Side-chain substitutions in a minibinder against ribosomal protein bS6

Target, small ribosomal subunit protein bS6 from a Nitrospirota bacterium: MPVALYESVFIIHPSTSDDDVNAIIERVREIIAKPGGNVVHVETWGRKKLAYEVKKQRKGNYVLLNYEGGSGVVQELERNFRLMDSVLKFMTIKVDPRIGVLRPHAPSAEGGAAAAPAAEGAPRPEAAVS

Starting binder, a miniprotein of 93 residues: SKEYKKQIKKLKKLAKKYSKGSKSPNWKKIFKLIDKLEKIDPKSPKAPKKFRKAIKHLSKIYLYAGLSPKHFREIKTFIMMKLVVVVPQDNDD

The site is a face of the target's β-sheet with a loop region on either side. The sheet displays the hydrophobic Val9, Trp45, Tyr62, Met91 and Ile93, bordered by the charged Glu7, Glu43 and Lys89. One loop carries Ala51 and Tyr52, and the other runs from Asp96 to Pro104. The starting binder lays its fourth helix across the sheet, while its third helix reaches the target's Met91, Ile93 and Ile99, and its first touches Ala51.

Every structure and every effect on binding described here is computed, and none has been measured. Each mutant is built on the incumbent, the best design up to that point, and compared with it.

1. With Y4F, the predicted association of this binder with the target improves. Position 4, in the binder's first helix, has no lasting contact with the target as either tyrosine or phenylalanine. The substitution removes only a hydroxyl, yet the binder shifts, and its Val84 and Val85 lose their side-chain contacts with the target's Lys89 and Tyr52, respectively. These changes do not explain the gain. Y4F is carried forward in the new incumbent.

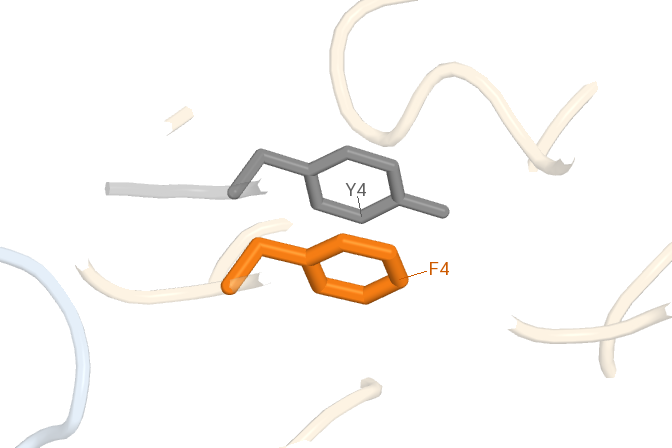
Y4F, with no target residue near enough to draw; close-ups show the old side chain in gray, the new one in orange and target residues in blue. Only one of the repeated predictions is pictured each time, with dashes for its possible hydrogen bonds; some don't hold up in repeat predictions, and the text doesn't count them.

2. The predicted affinity class for L14M+R52E is compromised. The binder's position 14, in the first helix, stays clear of the target. Its Arg52, in the third helix, lay against the target's Met91 and hydrogen-bonded to the backbone of Thr92, whereas glutamate only grazes Lys94. The binder moves, and new contacts elsewhere, including a salt bridge from its Asp92 to the target's Lys89, do not compensate. Losing arginine's reach and hydrogen-bond donors is a plausible cause, although the two substitutions are not separated here.

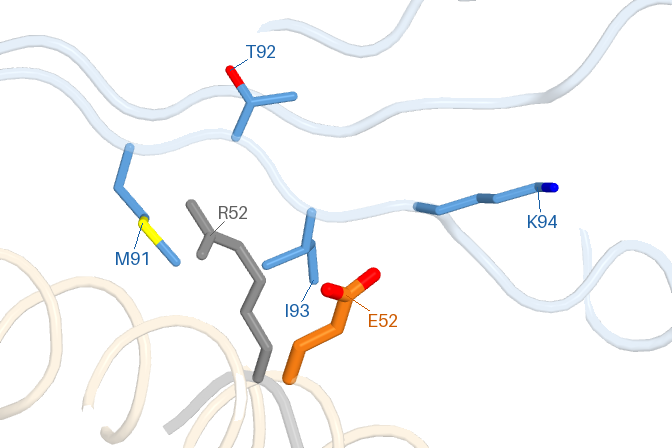
R52E beside target Met91, Thr92, Ile93 and Lys94.

3. When you put E3I+V85D into the binder, modelled affinity for the target falls. Isoleucine at position 3, in the first helix, touches the target's Ala51 just as glutamate did. The binder's Val85, late in the fourth helix, sat against the target's Ile11 and Ala51. In a shifted pose, aspartate exchanges Ile11 for Leu50 and gains hydrogen bonds to the backbone of Ala51 and Lys89. Placing a charge among nonpolar groups may cost more than those bonds return, but E3I could also contribute.

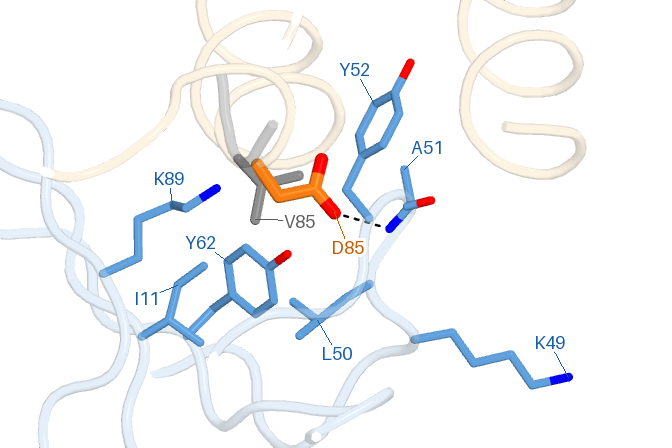
V85D among target residues including Ile11, Leu50, Ala51 and Lys89.

4. Introducing E3G+Y18R into the binder leaves its computed affinity about the same. Both substitutions lie in the first helix. Glycine gives up the contact with the target's Ala51 and merely brushes Tyr52, while position 18 engages the target with neither side chain. The binder's Asp92 again pairs with the target's Lys89. The glutamate at position 3 appears dispensable, unless another change masks its loss. The incumbent stays.

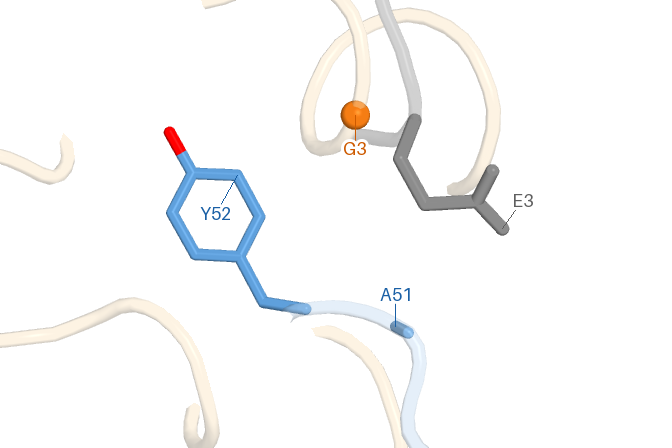
E3G near target Ala51 and Tyr52.

5. Mutant A65G+Q89N, modelled against the target, shows a loss in affinity. The binder's position 65 is in a loop and makes no regular target contact either way. Its Gln89, in the tail after the fourth helix, rested on the target's Phe90 and hydrogen-bonded to that residue's backbone. Asparagine offers the same amide on a chain one carbon shorter, and both interactions disappear as the binder shifts. Reach may be the problem, though glycine could also loosen the loop.

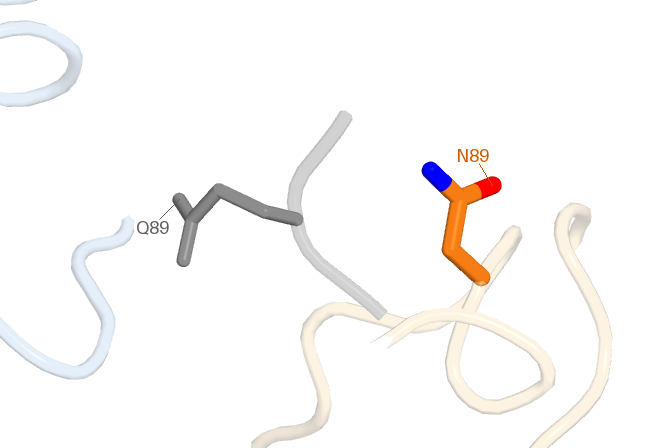
Q89N, with the old binder laid onto the new pose and no target residue near enough to draw.

6. With R73K, the predicted association seems to hold. The binder's Arg73, in the fourth helix, formed a salt bridge with the target's Glu43 and leaned on Pro104. Lysine keeps the positive charge but makes neither contact, settling against Leu102 instead. That salt bridge therefore looks replaceable, perhaps because exposed ion pairs compete with water and yield little net benefit. The incumbent keeps arginine.

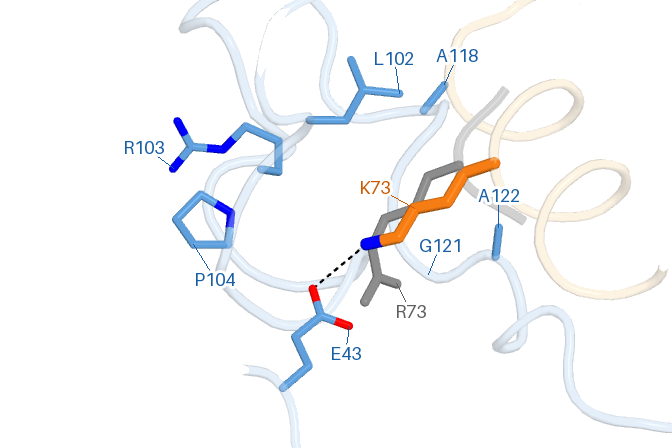
R73K with target residues including Glu43, Leu102, Arg103 and Pro104.

7. For R52A, the predicted affinity class is severely compromised. Alanine cannot reproduce arginine's hydrogen bond to the backbone of the target's Thr92, and it only skims Met91 and Ile93. The binder repositions, bringing its Leu63 to the target's Asp96 and its Met80 to Glu7, without recovering. Because this substitution stands alone, it shows that the arginine side chain matters in this incumbent, possibly by holding the third helix in place on the sheet.

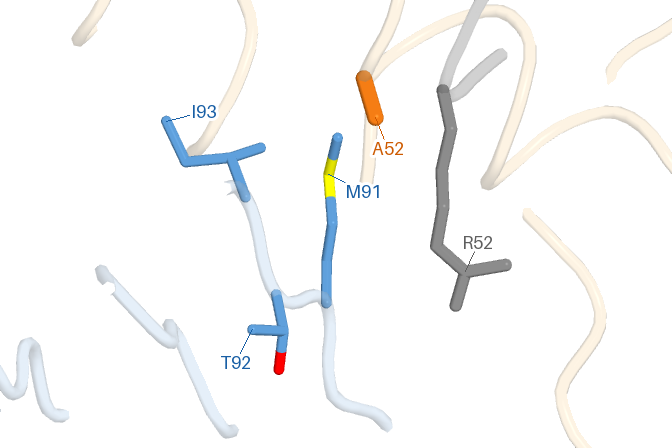
R52A beside target Met91, Thr92 and Ile93.

8. When you put F78K into the binder, expected affinity rises. Position 78 is in the fourth helix, but neither residue keeps up a contact with the target. The pose changes so that the binder's Ser1 and Phe4 hydrogen-bond to the backbone of the target's Ala51, with Phe4 also nestling against it. Meanwhile the binder's Arg52 and Ile55 lose their hold on the target's Met91 and Ile93, respectively. The benefit seems indirect, perhaps arising from better seating of the first helix. The incumbent now carries Y4F+F78K.

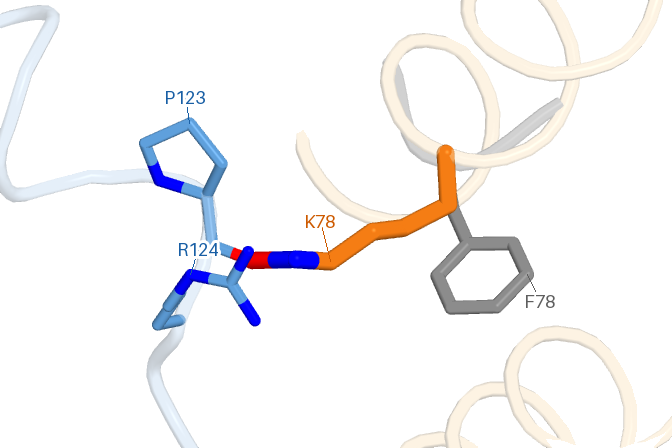
F78K with target Pro123 and Arg124.

9. Introducing I8L into the binder keeps its predicted affinity roughly level. This first-helix position has no persistent target contact before or after. Leucine and isoleucine share their size and hydrophobicity and differ in branching, so a quiet result is reasonable away from the interface. The substitution is not kept.

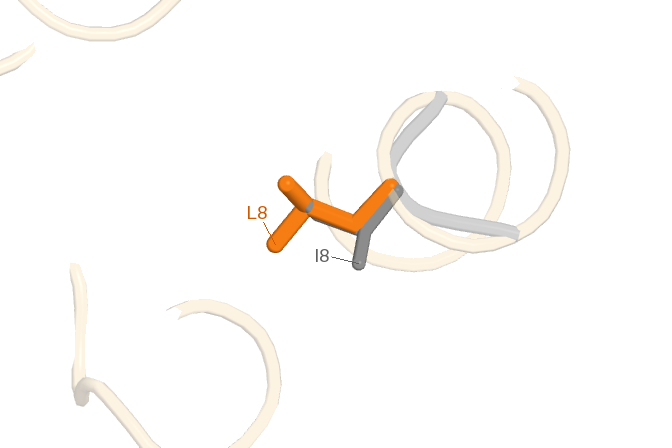
I8L, with no target residue near enough to draw.

10. Mutant I79M shows essentially no change in computed affinity. Although position 79 belongs to the helix that crosses the sheet, neither isoleucine nor the more flexible methionine settles against the target. Elsewhere the binder's Tyr62 picks up a contact with the target's Leu102, to no evident benefit, and the incumbent stands.

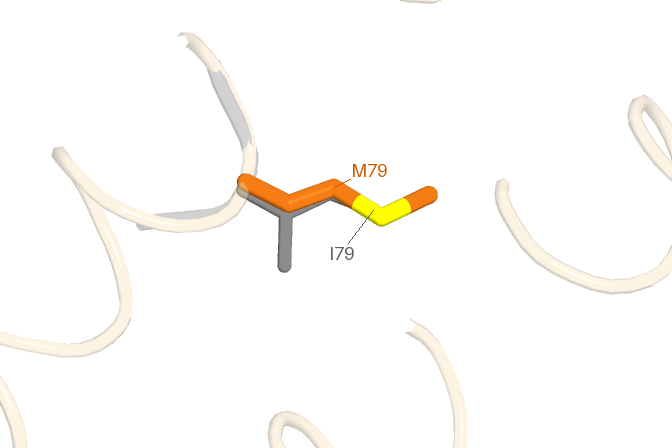
I79M, with no target residue near enough to draw.

11. With R52P, the modelled association deteriorates sharply. Proline touches the target's Ile93 but loses the hydrogen bond to the Thr92 backbone. As the binder shifts, its Leu63 leaves the target's Arg98, its Phe72 leaves Ile99, and its Val85 loses a backbone hydrogen bond to Lys89. Proline can distort a helix, which may explain such widespread losses. Alanine also fared badly despite suiting helices, so the missing arginine is probably part of the cause.

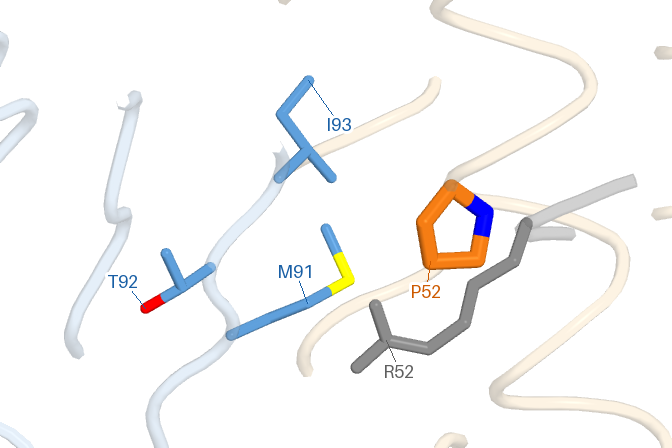
R52P beside target Met91, Thr92 and Ile93.

12. The predicted affinity class for V84K is heavily compromised. The binder's Val84, in the fourth helix, was surrounded by the target's Val9, Ile11, Tyr62, Lys89, Phe90 and Met91. With lysine, no reliable placement of the binder emerges, so its new contacts cannot be described. A long, charged side chain would probably both crowd this largely hydrophobic pocket and lose the water that stabilizes its charge.

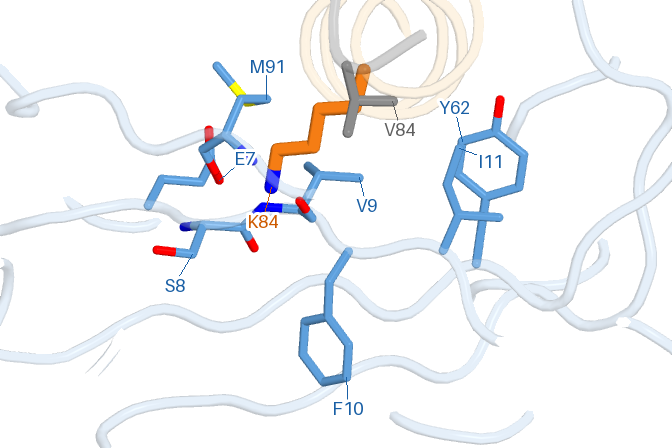
V84K laid onto the incumbent's pose, among target residues including Val9, Ile11, Tyr62 and Met91.

13. When you put I55T+V85Q into the binder, computed affinity falls steeply. In the third helix, Ile55 was only glancing off the target's Ile93, and threonine meets Met91 instead. The binder's Val85 lay against the target's Tyr52 and made backbone hydrogen bonds to Tyr52 and Lys89. Glutamine keeps the bond to Tyr52, loses the one to Lys89, and adds bonds to the target's Tyr62 and Ala51 backbone. The pose shifts, and the binder's Ser1, Glu3 and Phe4 lose contacts with Ala51. Glutamine may be competing with the first helix for that loop, but its effect cannot be separated from threonine's.

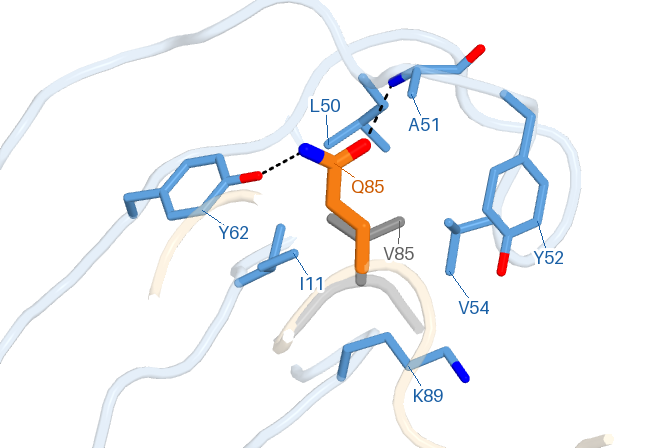
V85Q among target residues including Leu50, Ala51, Tyr52, Tyr62 and Lys89.

14. Introducing V85Y into the binder greatly lowers its predicted affinity. Tyrosine reaches much more of the target than valine did, touching Ile11, Leu50, Ala51, Tyr52 and Val54 and hydrogen-bonding to Tyr62 and the Ala51 backbone. However, valine's backbone bonds to Tyr52 and Lys89 are gone. The binder's Val84 also loses the target's Val9 and Tyr62, and its Met81 loses a backbone hydrogen bond to that same tyrosine. The large ring seems to win its contacts at its neighbors' expense.

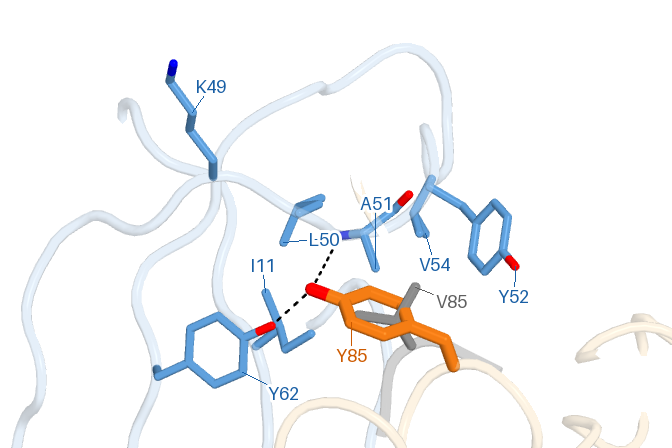
V85Y among target residues including Ile11, Leu50, Ala51, Tyr52, Val54 and Tyr62.

15. Mutant D90P, modelled against the target, leaves affinity about where it was. The binder's Asp90, in the tail, made only marginal contact with Arg82 on a target helix. Proline lies more closely against that arginine but gives up the complementary charge. A loop often accepts proline more readily than a helix does, which may explain the tolerance. The incumbent is unchanged.

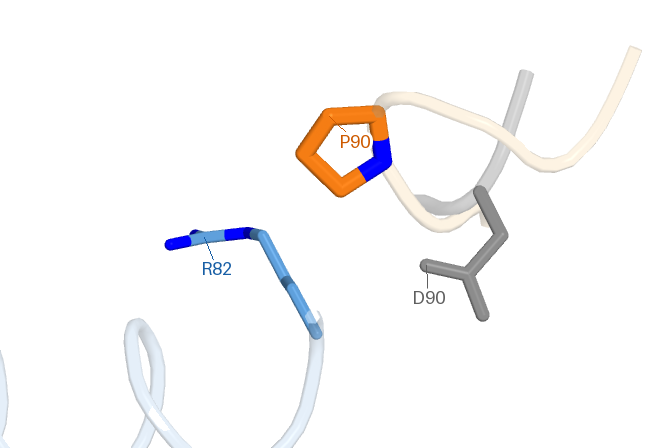
D90P beside target Arg82, with the old binder laid onto the new pose.

16. With K50L+M80L, the predicted association improves. Position 50, in the third helix, stays off the target as either residue. In the fourth helix, Met80 touched the target's Glu7 and Val9, whereas leucine fits against Val9, Trp45 and Met91, an entirely hydrophobic set. The binder's Tyr62 gains the target's Leu102 and its Val85 gains Ala51, while its Arg52 loses the bond to Thr92. A better fit at position 80 is a plausible explanation, but neither substitution was tried alone. Both are kept.

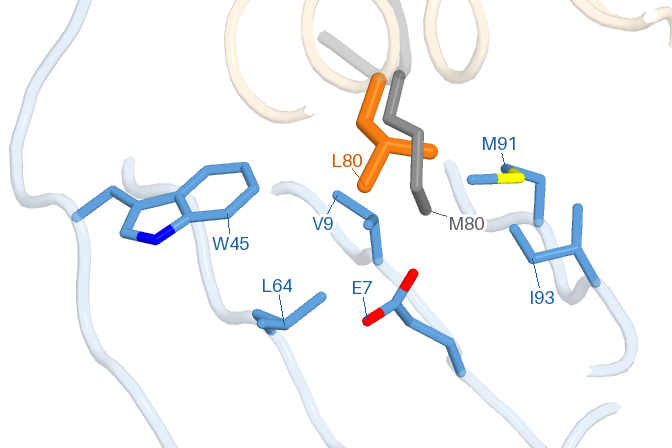
M80L among target Glu7, Val9, Trp45, Leu64, Met91 and Ile93.

The best design overall carries Y4F+K50L+F78K+M80L. Its predicted binding is far better than that of the starting binder, and its interface is modelled with confidence.

Final binder: SKEFKKQIKKLKKLAKKYSKGSKSPNWKKIFKLIDKLEKIDPKSPKAPKLFRKAIKHLSKIYLYAGLSPKHFREIKTKILMKLVVVVPQDNDD

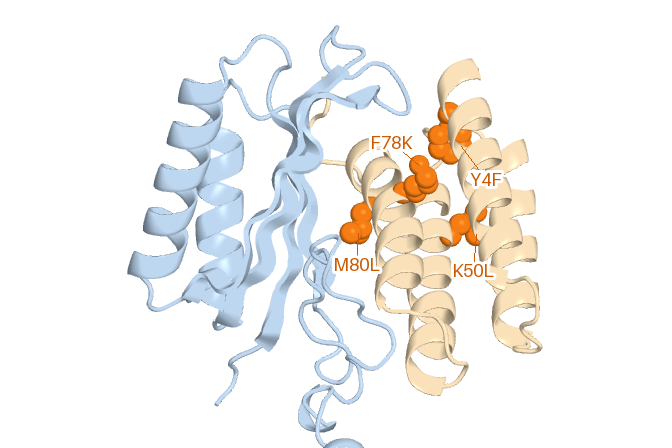
The final complex, with the target in pale blue, the binder in pale orange and side chains that differ from the start as orange spheres.

Against this target, the predictions favor a helix that presents hydrophobic side chains to the sheet. The binder's Leu80, Met81 and Val84 together cover the target's Val9, Ile11, Trp45, Tyr62 and Met91, and a charge at position 84 is to be avoided. Position 85 seems to need a compact, nonpolar residue that preserves backbone bonds to the target's Tyr52 and Lys89. Every mutant with aspartate, glutamine or tyrosine there fared worse, despite new hydrogen bonds.

Around this core, the favored design holds the target's Ala51 loop with its first helix, and the Ile99 loop with its Tyr62, Leu63 and Phe72. The binder's Lys76 pairs with the target's Glu7, though this was never varied, and its Gln89 reaches the target's Phe90, where a shorter amide may fall short. Arginine and lysine serve about equally at binder position 73. Arginine remains the safest choice at binder position 52, since mutants with glutamate, alanine or proline all lost ground, even though it has no steady target contact in the final model. The predictions also favor phenylalanine at binder position 4 and lysine at 78, where the gains came without a direct contact at the time, so a substitution is best judged by what happens across the whole interface.